Substitutions in an antibody Fv against an Acinetobacter DUF2726 protein

An aspartate in a loop just beyond a helix was the most distinctive residue of this site on the target, a DUF2726 domain-containing protein from Acinetobacter. Every structure and binding outcome described here was computed rather than measured.

Target sequence: MVSLTLLLYITLSKKSKSEKTIEPIDTSDLDDFEDESIQTTDLLMKYEQDYYYRIQNMLPDNVLMHCQVSFSAFLTSKTVKIRNSFNRAHCDVLLTTLDFKVLLIIEIDGSSHRSHRVQARDRKRDNITQSAGIPTIRIDDSFSDRSIKRLIEKEINQKYSELNKIA

Starting Fv: VH: QVQLVQSGAEVKKPGASVKVSCKASGYPFKAYGMNWVRQAPRQGLEWMGMIFPYNGDTRYAQKFKDRVTMTRDTSTSTVYMELSSLRSEDTAVYYCARSFKPSPGDSRGYWGQGTLVTVSS VL: DIVMTQTPLSLSVTPGQPASISCRSSESPQNLIYGNLIYWYLHKPGQPPQLLIYLLSNRASGVPDRFSGSGSGTDFTLKISRVEAEDVGVYYCMQKYDDRLTFGGGTKVEIK

Folding the sequences together gives this model.
Amino acid sequence: MVSLTLLLYITLSKKSKSEKTIEPIDTSDLDDFEDESIQTTDLLMKYEQDYYYRIQNMLPDNVLMHCQVSFSAFLTSKTVKIRNSFNRAHCDVLLTTLDFKVLLIIEIDGSSHRSHRVQARDRKRDNITQSAGIPTIRIDDSFSDRSIKRLIEKEINQKYSELNKIA
Amino acid sequence: QVQLVQSGAEVKKPGASVKVSCKASGYPFKAYGMNWVRQAPRQGLEWMGMIFPYNGDTRYAQKFKDRVTMTRDTSTSTVYMELSSLRSEDTAVYYCARSFKPSPGDSRGYWGQGTLVTVSS
Amino acid sequence: DIVMTQTPLSLSVTPGQPASISCRSSESPQNLIYGNLIYWYLHKPGQPPQLLIYLLSNRASGVPDRFSGSGSGTDFTLKISRVEAEDVGVYYCMQKYDDRLTFGGGTKVEIK
Repeated sequence: MVSLTLLLYITLSKKSKSEKTIEPIDTSDLDDFEDESIQTTDLLMKYEQDYYYRIQNMLPDNVLMHCQVSFSAFLTSKTVKIRNSFNRAHCDVLLTTLDFKVLLIIEIDGSSHRSHRVQARDRKRDNITQSAGIPTIRIDDSFSDRSIKRLIEKEINQKYSELNKIA
Repeated sequence: QVQLVQSGAEVKKPGASVKVSCKASGYPFKAYGMNWVRQAPRQGLEWMGMIFPYNGDTRYAQKFKDRVTMTRDTSTSTVYMELSSLRSEDTAVYYCARSFKPSPGDSRGYWGQGTLVTVSS
Repeated sequence: DIVMTQTPLSLSVTPGQPASISCRSSESPQNLIYGNLIYWYLHKPGQPPQLLIYLLSNRASGVPDRFSGSGSGTDFTLKISRVEAEDVGVYYCMQKYDDRLTFGGGTKVEIK
């Protein structure tokens, strides 16, 4: 494992071409991370990776797939209290057009069994995204590929119908 | 870099079968479908079908449905197309082509080099 | 099944002049709610087909801006504003529907 101090040194060595006198970077804060307190993890769990490949093969050519997207990346509000209600939330999958207009949120559950507390949290999150006009589908191990594809197509078709009314 | 490398040319007699391979590299193999397209001499492009490498699901053109089988081996990132009960009109160049999916910075189609199959009586 | 009909079967074009290739589908691709899934390919002898236009009117990477695609309903057109020597080959329209591909019969473009 490479320490933050070594990584910082490597970075400074690469930047010395500019020839300006640069104050050394203060490394005192790097000691807080010496015991491997920060580590990488996989972006997706194995069951999420399986859904990623399944969904990717279902999408039409004019739809992009994005994973682990912060709500703040595609939602905003003038009201701070409302922004605080979603600023730490993210979705498992976000579908967009090729020019990044939001189409659909897909939430992947590892099991069809959900507690009442999880269900209440999910309803609250769905209310936030629905008020912005963004549909959400939730899938789990009870769904076949055919049923997932039909749900995706239904929601995308409905969104395109709404866009065509504006044009 | 995305590469699709096909097996070499084949000569077959009528009634035989041929199995053409297409080895993929440079991209996540399971994330894209693979099509097979052929062109007979002095003829147009003709779609034969596709396979989804993740789960092995297939779509076959109606013309070939009873004679074509597409399979894949995920451990070698290879797809196969087998055409049975060969006839002289099956003489063609056979291409594999990754299903097109535009992405930021890459809207390119990716095709194998082609495999000539000659069926002579 | 959808049939794609291309016209003309061949074109002989003076270099620098425009060319236009028509493609007609037997059914509207707009029954696909995702928009027009119409593609144009150029096939030169000894090479795999090259994608020129995707999703009706978008140029693929590396394709010169003298190529443009358009259309609506069942009628689609590829235009080449100024034909150059490297544009010689056979052009195909293609429709994608439910992951099935249907090619037109092809249009051979030659230099006069």

HC and LC mark the binder's heavy and light chains, and numbering runs sequentially along each chain. In the starting model, that aspartate, target Asp61, faced the LC, while HC CDR1 and CDR2 lay against the target helix bearing Tyr53 and Asn57.

1. Put simply, asparagine in place of LC Lys96 made the binder stick far less tightly in the prediction. This CDR3 lysine had rested against target Asp61 and formed a salt bridge with it. The variant could not be placed reliably, perhaps because a short, neutral amide cannot reproduce that charge pairing.

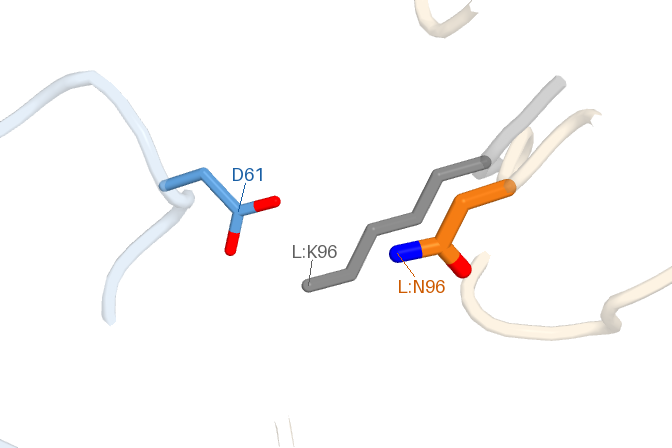
Asparagine in place of LC Lys96 near target Asp61, with the old side chain gray, the new one orange and the target blue. Throughout, dashed lines are the polar contacts of just the one model drawn; the discussion ignores those that don't recur across predictions.

2. Predicted binding after introducing arginine in place of LC Ile33 and tryptophan in place of LC Asp99 deteriorated. In CDR1, the arginine exchanged packing against target Asn157 for a salt bridge to target Glu153. In CDR3, the tryptophan lay against target Lys149 and hydrogen-bonded to the backbone of target Asn57, but the aspartate's salt bridge to that lysine was gone. The new contacts apparently did not repay the losses, though neither substitution could be blamed individually.

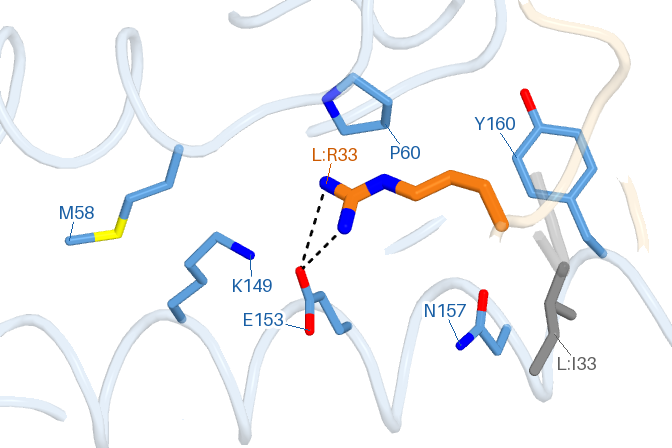
Arginine in place of LC Ile33, with target Pro60, Glu153, Asn157 and Tyr160.

3. Taken alone, aspartate in place of LC Tyr54 was expected to give far weaker binding than the parent sequence. This framework tyrosine had only grazed target Leu98, and the variant yielded no trustworthy complex. So slight a contact did not explain so large a drop.

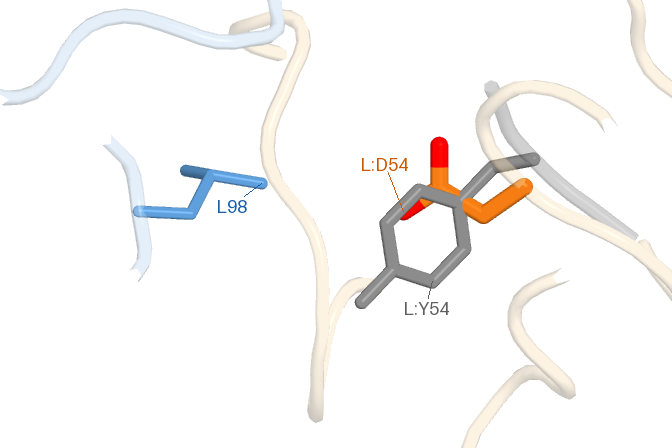
Aspartate in place of LC Tyr54, overlaid on the parent's pose beside target Leu98.

4. Arginine in place of HC Tyr54, plus arginine in place of LC Lys96: a much worse predicted binder. The CDR2 tyrosine had hydrogen-bonded to target Asp50 and leaned on target Tyr53 and Arg54, while the lysine had paired with target Asp61. No dependable binding geometry emerged. A positive charge beside target Arg54 or a bulkier group at target Asp61 could have been responsible.

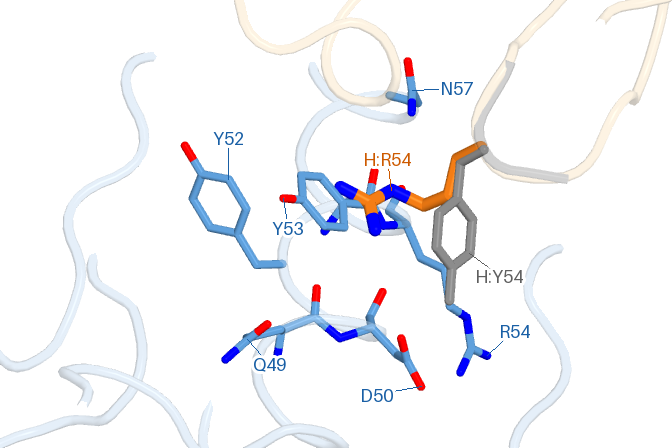
Arginine in place of HC Tyr54, overlaid on the parent's pose with target Asp50, Tyr53, Arg54 and Asn57.

5. In silico, glutamine in place of HC Lys101 lowered affinity sharply. From CDR3, the lysine had donated hydrogen bonds to the backbone of target Leu59 and Pro60. The variant's placement was uncertain, but a shorter, uncharged donor probably served those carbonyls less well.

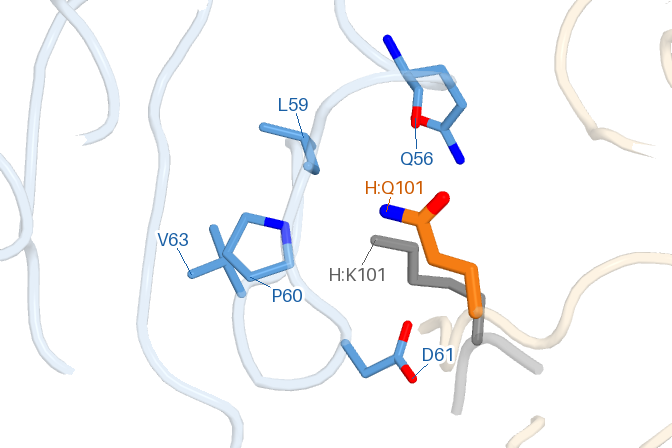
Glutamine in place of HC Lys101, with target Gln56, Leu59, Pro60 and Asp61.

6. Put simply, leucine in place of LC Arg100 made the modelled binder hold the target more tightly. Neither residue kept a lasting target contact from this CDR3 position, so the effect was presumably indirect. New contacts appeared in CDR1: LC Asn31 settled against target Asn157, the LC Leu32 backbone hydrogen-bonded to the same residue, and LC Ile33 met target Tyr160. This variant became the parent sequence.

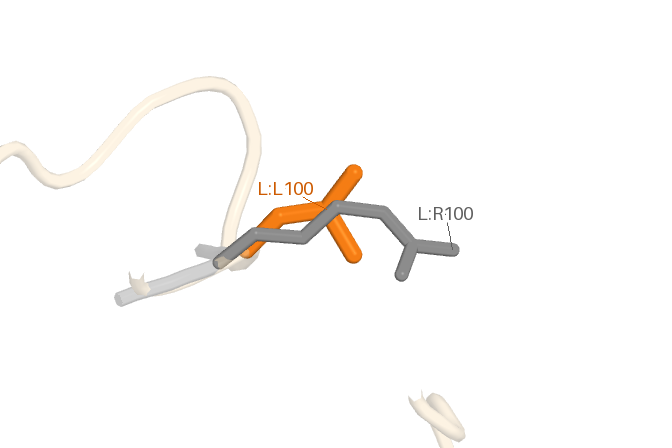
Leucine in place of LC Arg100, with no target residue near enough to draw.

7. Computed binding with isoleucine in place of LC Leu32 and arginine in place of LC Asn58 remained comparable. In CDR1, the leucine's backbone bond to target Asn157 and packing against target Ser161 gave way to glancing contacts, and LC Ile33 left target Tyr160. In CDR2, where the asparagine had made no stable contact, the arginine reached target Leu98 and formed a salt bridge with target Asp99. Gains and losses may have cancelled, and neither substitution was kept.

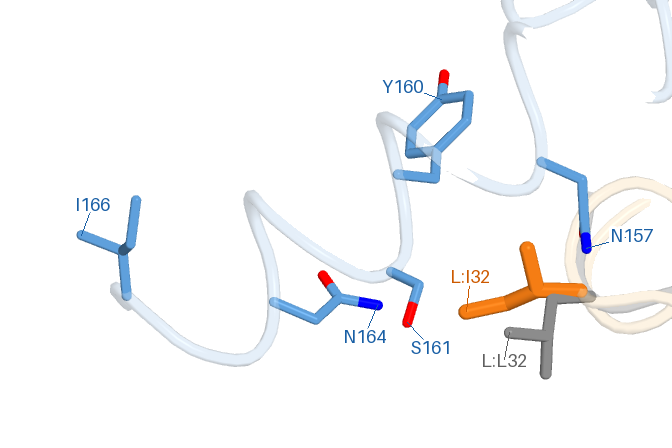
Isoleucine in place of LC Leu32, with target Asn157, Tyr160, Ser161 and Asn164.

8. On its own, phenylalanine in place of LC Tyr39 was predicted to leave binding much weaker than in the parent sequence. The CDR1 tyrosine had hydrogen-bonded to target Asp61, which phenylalanine scarcely reached. Elsewhere, LC Leu37 gained contact with target Asn62 and HC Lys30 lost contact with target Tyr53. Since only a hydroxyl was removed, its bond to the carboxylate was probably what mattered.

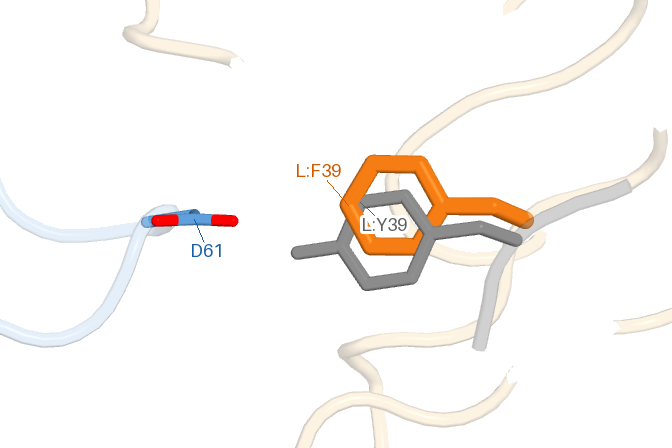
Phenylalanine in place of LC Tyr39, beside target Asp61.

9. Lysine in place of HC Phe52, plus asparagine in place of LC Lys96: a worse binder by prediction. The CDR2 phenylalanine had lain against target Asn57, whereas the new lysine sat near the like charge of target Lys149. The asparagine reduced the salt bridge with target Asp61 to a hydrogen bond, and HC Tyr54 lost its hold on target Asp50 and Tyr53. Variant 1 made the asparagine a plausible cause, but this pair did not separate the effects.

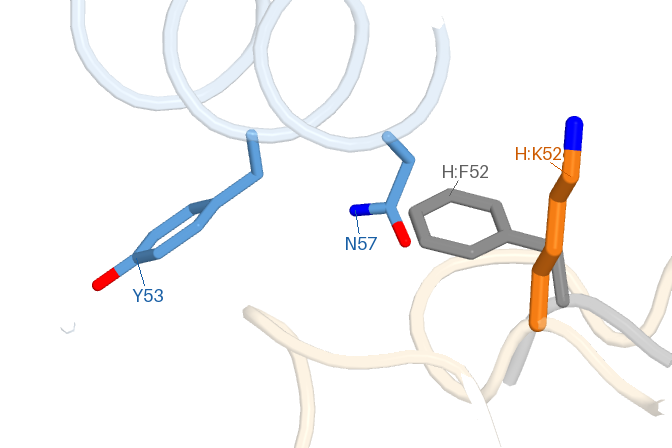
Lysine in place of HC Phe52, with target Tyr53 and Asn57.

10. Modelled binding with aspartate in place of LC Asn31 declined. This CDR1 position lost its contact with target Asn157, and the LC Leu32 backbone bond to that residue went too. HC Tyr54 also lost its bond to target Asp50. Fresh contacts, from HC Gly33 and Tyr54 to target Asn57 and from LC Tyr34 to target Pro60, apparently did not compensate.

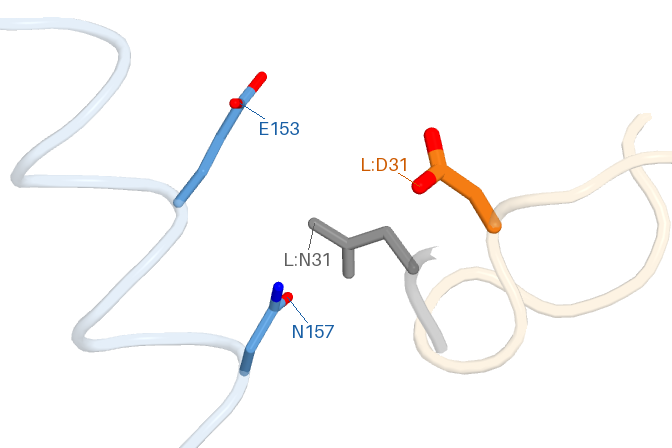
Aspartate in place of LC Asn31, with target Glu153 and Asn157.

11. In silico, isoleucine in place of HC Tyr54 together with arginine in place of HC Phe100 lowered affinity. Isoleucine preserved packing against target Tyr53 and Arg54 but had no hydroxyl for target Asp50, and HC Lys30 slipped off target Tyr53. In CDR3, the arginine merely brushed target Asp61, as the phenylalanine had. Either lost ring might have contributed.

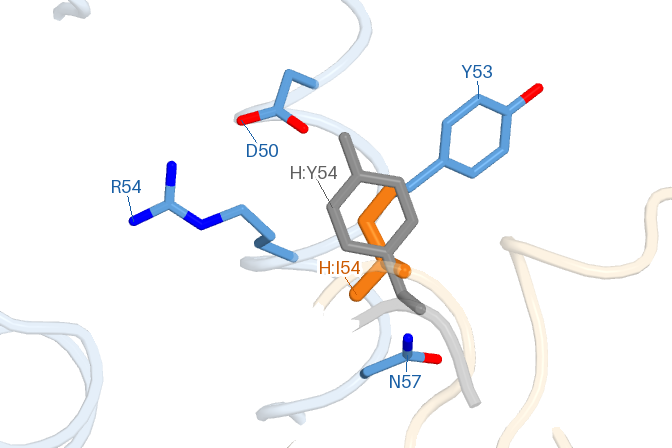
Isoleucine in place of HC Tyr54, with target Asp50, Tyr53, Arg54 and Asn57.

12. Put simply, glutamate in place of LC Ile33 and histidine in place of LC Leu55 made the predicted grip far looser. The isoleucine had covered target Pro60, Ile156 and Tyr160, whereas glutamate shifted to target Tyr160, Ser161 and Asn164. The CDR2 histidine retained the leucine's packing against target Asp61 and Asn62 and added a hydrogen bond to the aspartate. However, bonds from HC Lys101 to target Leu59 and from LC Leu32 to target Asn157 disappeared. A carboxylate probably suited the hydrophobic patch poorly, although the histidine could have shared the blame.

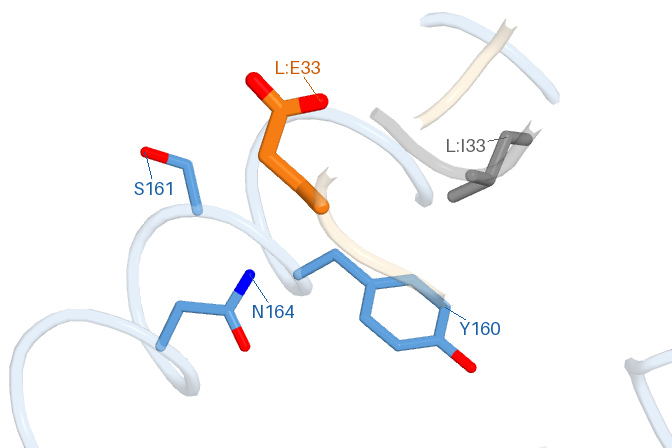
Glutamate in place of LC Ile33, with the old binder overlaid on the new pose beside target Tyr160, Ser161 and Asn164.

13. Taken as a pair, lysine in place of HC Phe52 and aspartate in place of LC Asn31 were expected to give tighter binding than the parent sequence. The lysine only skimmed target Asn57, while HC Tyr54 moved against that residue and switched its hydrogen bond from target Asp50 to target Asp145. The aspartate stayed against target Asn157. Because it had done worse alone in variant 10, the lysine evidently helped in this setting, perhaps by letting the tyrosine resettle. Both substitutions were carried forward.

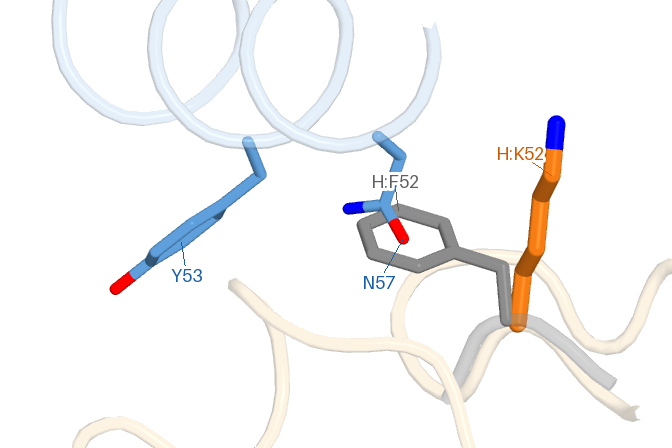
Lysine in place of HC Phe52, shown beside target Tyr53 and Asn57.

14. Phenylalanine in place of LC Leu37: a better predicted binder. The CDR1 leucine had hardly reached target Asp61 and Asn62, while the ring lay against both and against target Pro60, probably filling the space more fully. LC Tyr34 took over from LC Ile33 a backbone bond to target Asn62 and packing against target Tyr160. The substitution joined the parent sequence.

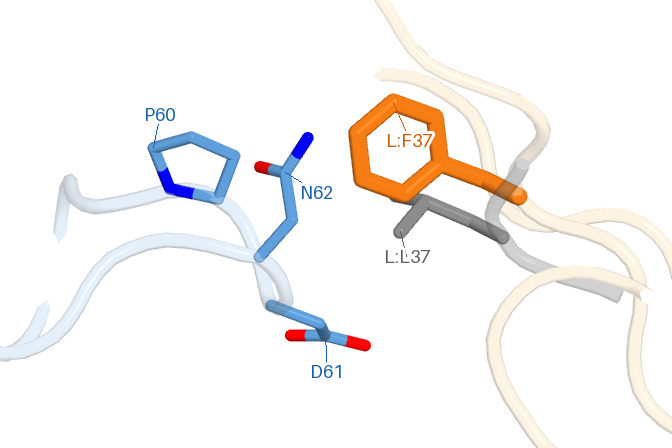
Phenylalanine in place of LC Leu37, with target Pro60, Asp61 and Asn62.

15. Predicted binding with phenylalanine in place of LC Tyr39 and asparagine in place of LC Asp98 deteriorated severely. The hydrogen bond to target Asp61 and the CDR3 salt bridge to target Lys149 both dwindled to faint contacts. Given variant 8, the missing hydroxyl could have accounted for the drop, leaving the salt bridge's value uncertain.

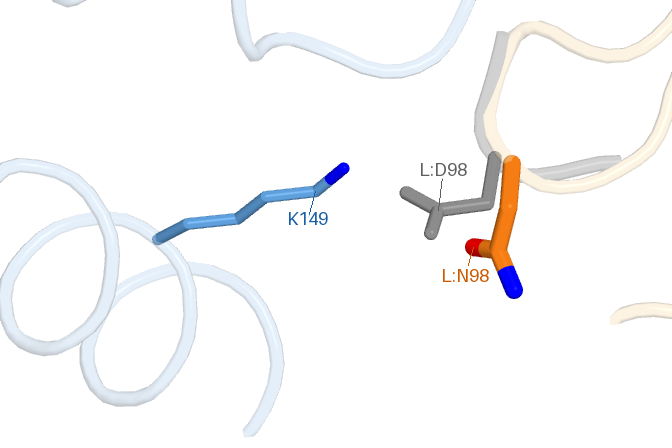
Asparagine in place of LC Asp98, beside target Lys149.

The best design was variant 14, carrying HC Lys52 with LC Asp31, Phe37 and Leu100. It was predicted to bind far better than the starting Fv, and its interface was modelled with confidence.

Final Fv: VH: QVQLVQSGAEVKKPGASVKVSCKASGYPFKAYGMNWVRQAPRQGLEWMGMIKPYNGDTRYAQKFKDRVTMTRDTSTSTVYMELSSLRSEDTAVYYCARSFKPSPGDSRGYWGQGTLVTVSS VL: DIVMTQTPLSLSVTPGQPASISCRSSESPQDLIYGNFIYWYLHKPGQPPQLLIYLLSNRASGVPDRFSGSGSGTDFTLKISRVEAEDVGVYYCMQKYDDLLTFGGGTKVEIK

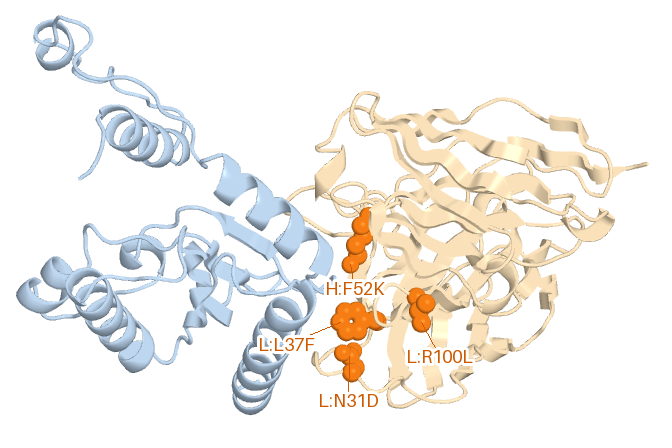
The final complex, with the target pale blue, the binder pale orange and the side chains changed from the start as orange spheres.

Above all, the predictions favored suitable partners for target Asp61: a lysine charge at LC 96 and a tyrosine hydroxyl at LC 39. Around that loop, they preferred lysine at HC 101 for the target backbone and an aromatic ring at LC 37 for packing. On the target's helices, the best model used hydrophobic LC Ile33 against Ile156, LC Tyr34 against Tyr160, acidic LC Asp98 against Lys149, and HC Tyr54 against Tyr53 and Asp145, though none of these was tested alone. Leucine was favored at LC 100 without a lasting contact, and HC Lys52 and LC Asp31 were supported only as a pair.

The models argued against removing the charge or hydroxyl facing target Asp61, replacing HC Lys101 with glutamine, or putting aspartate at framework LC Tyr54. More tentatively, they disfavored charged side chains at LC 33 and loss of the tyrosine at HC 54.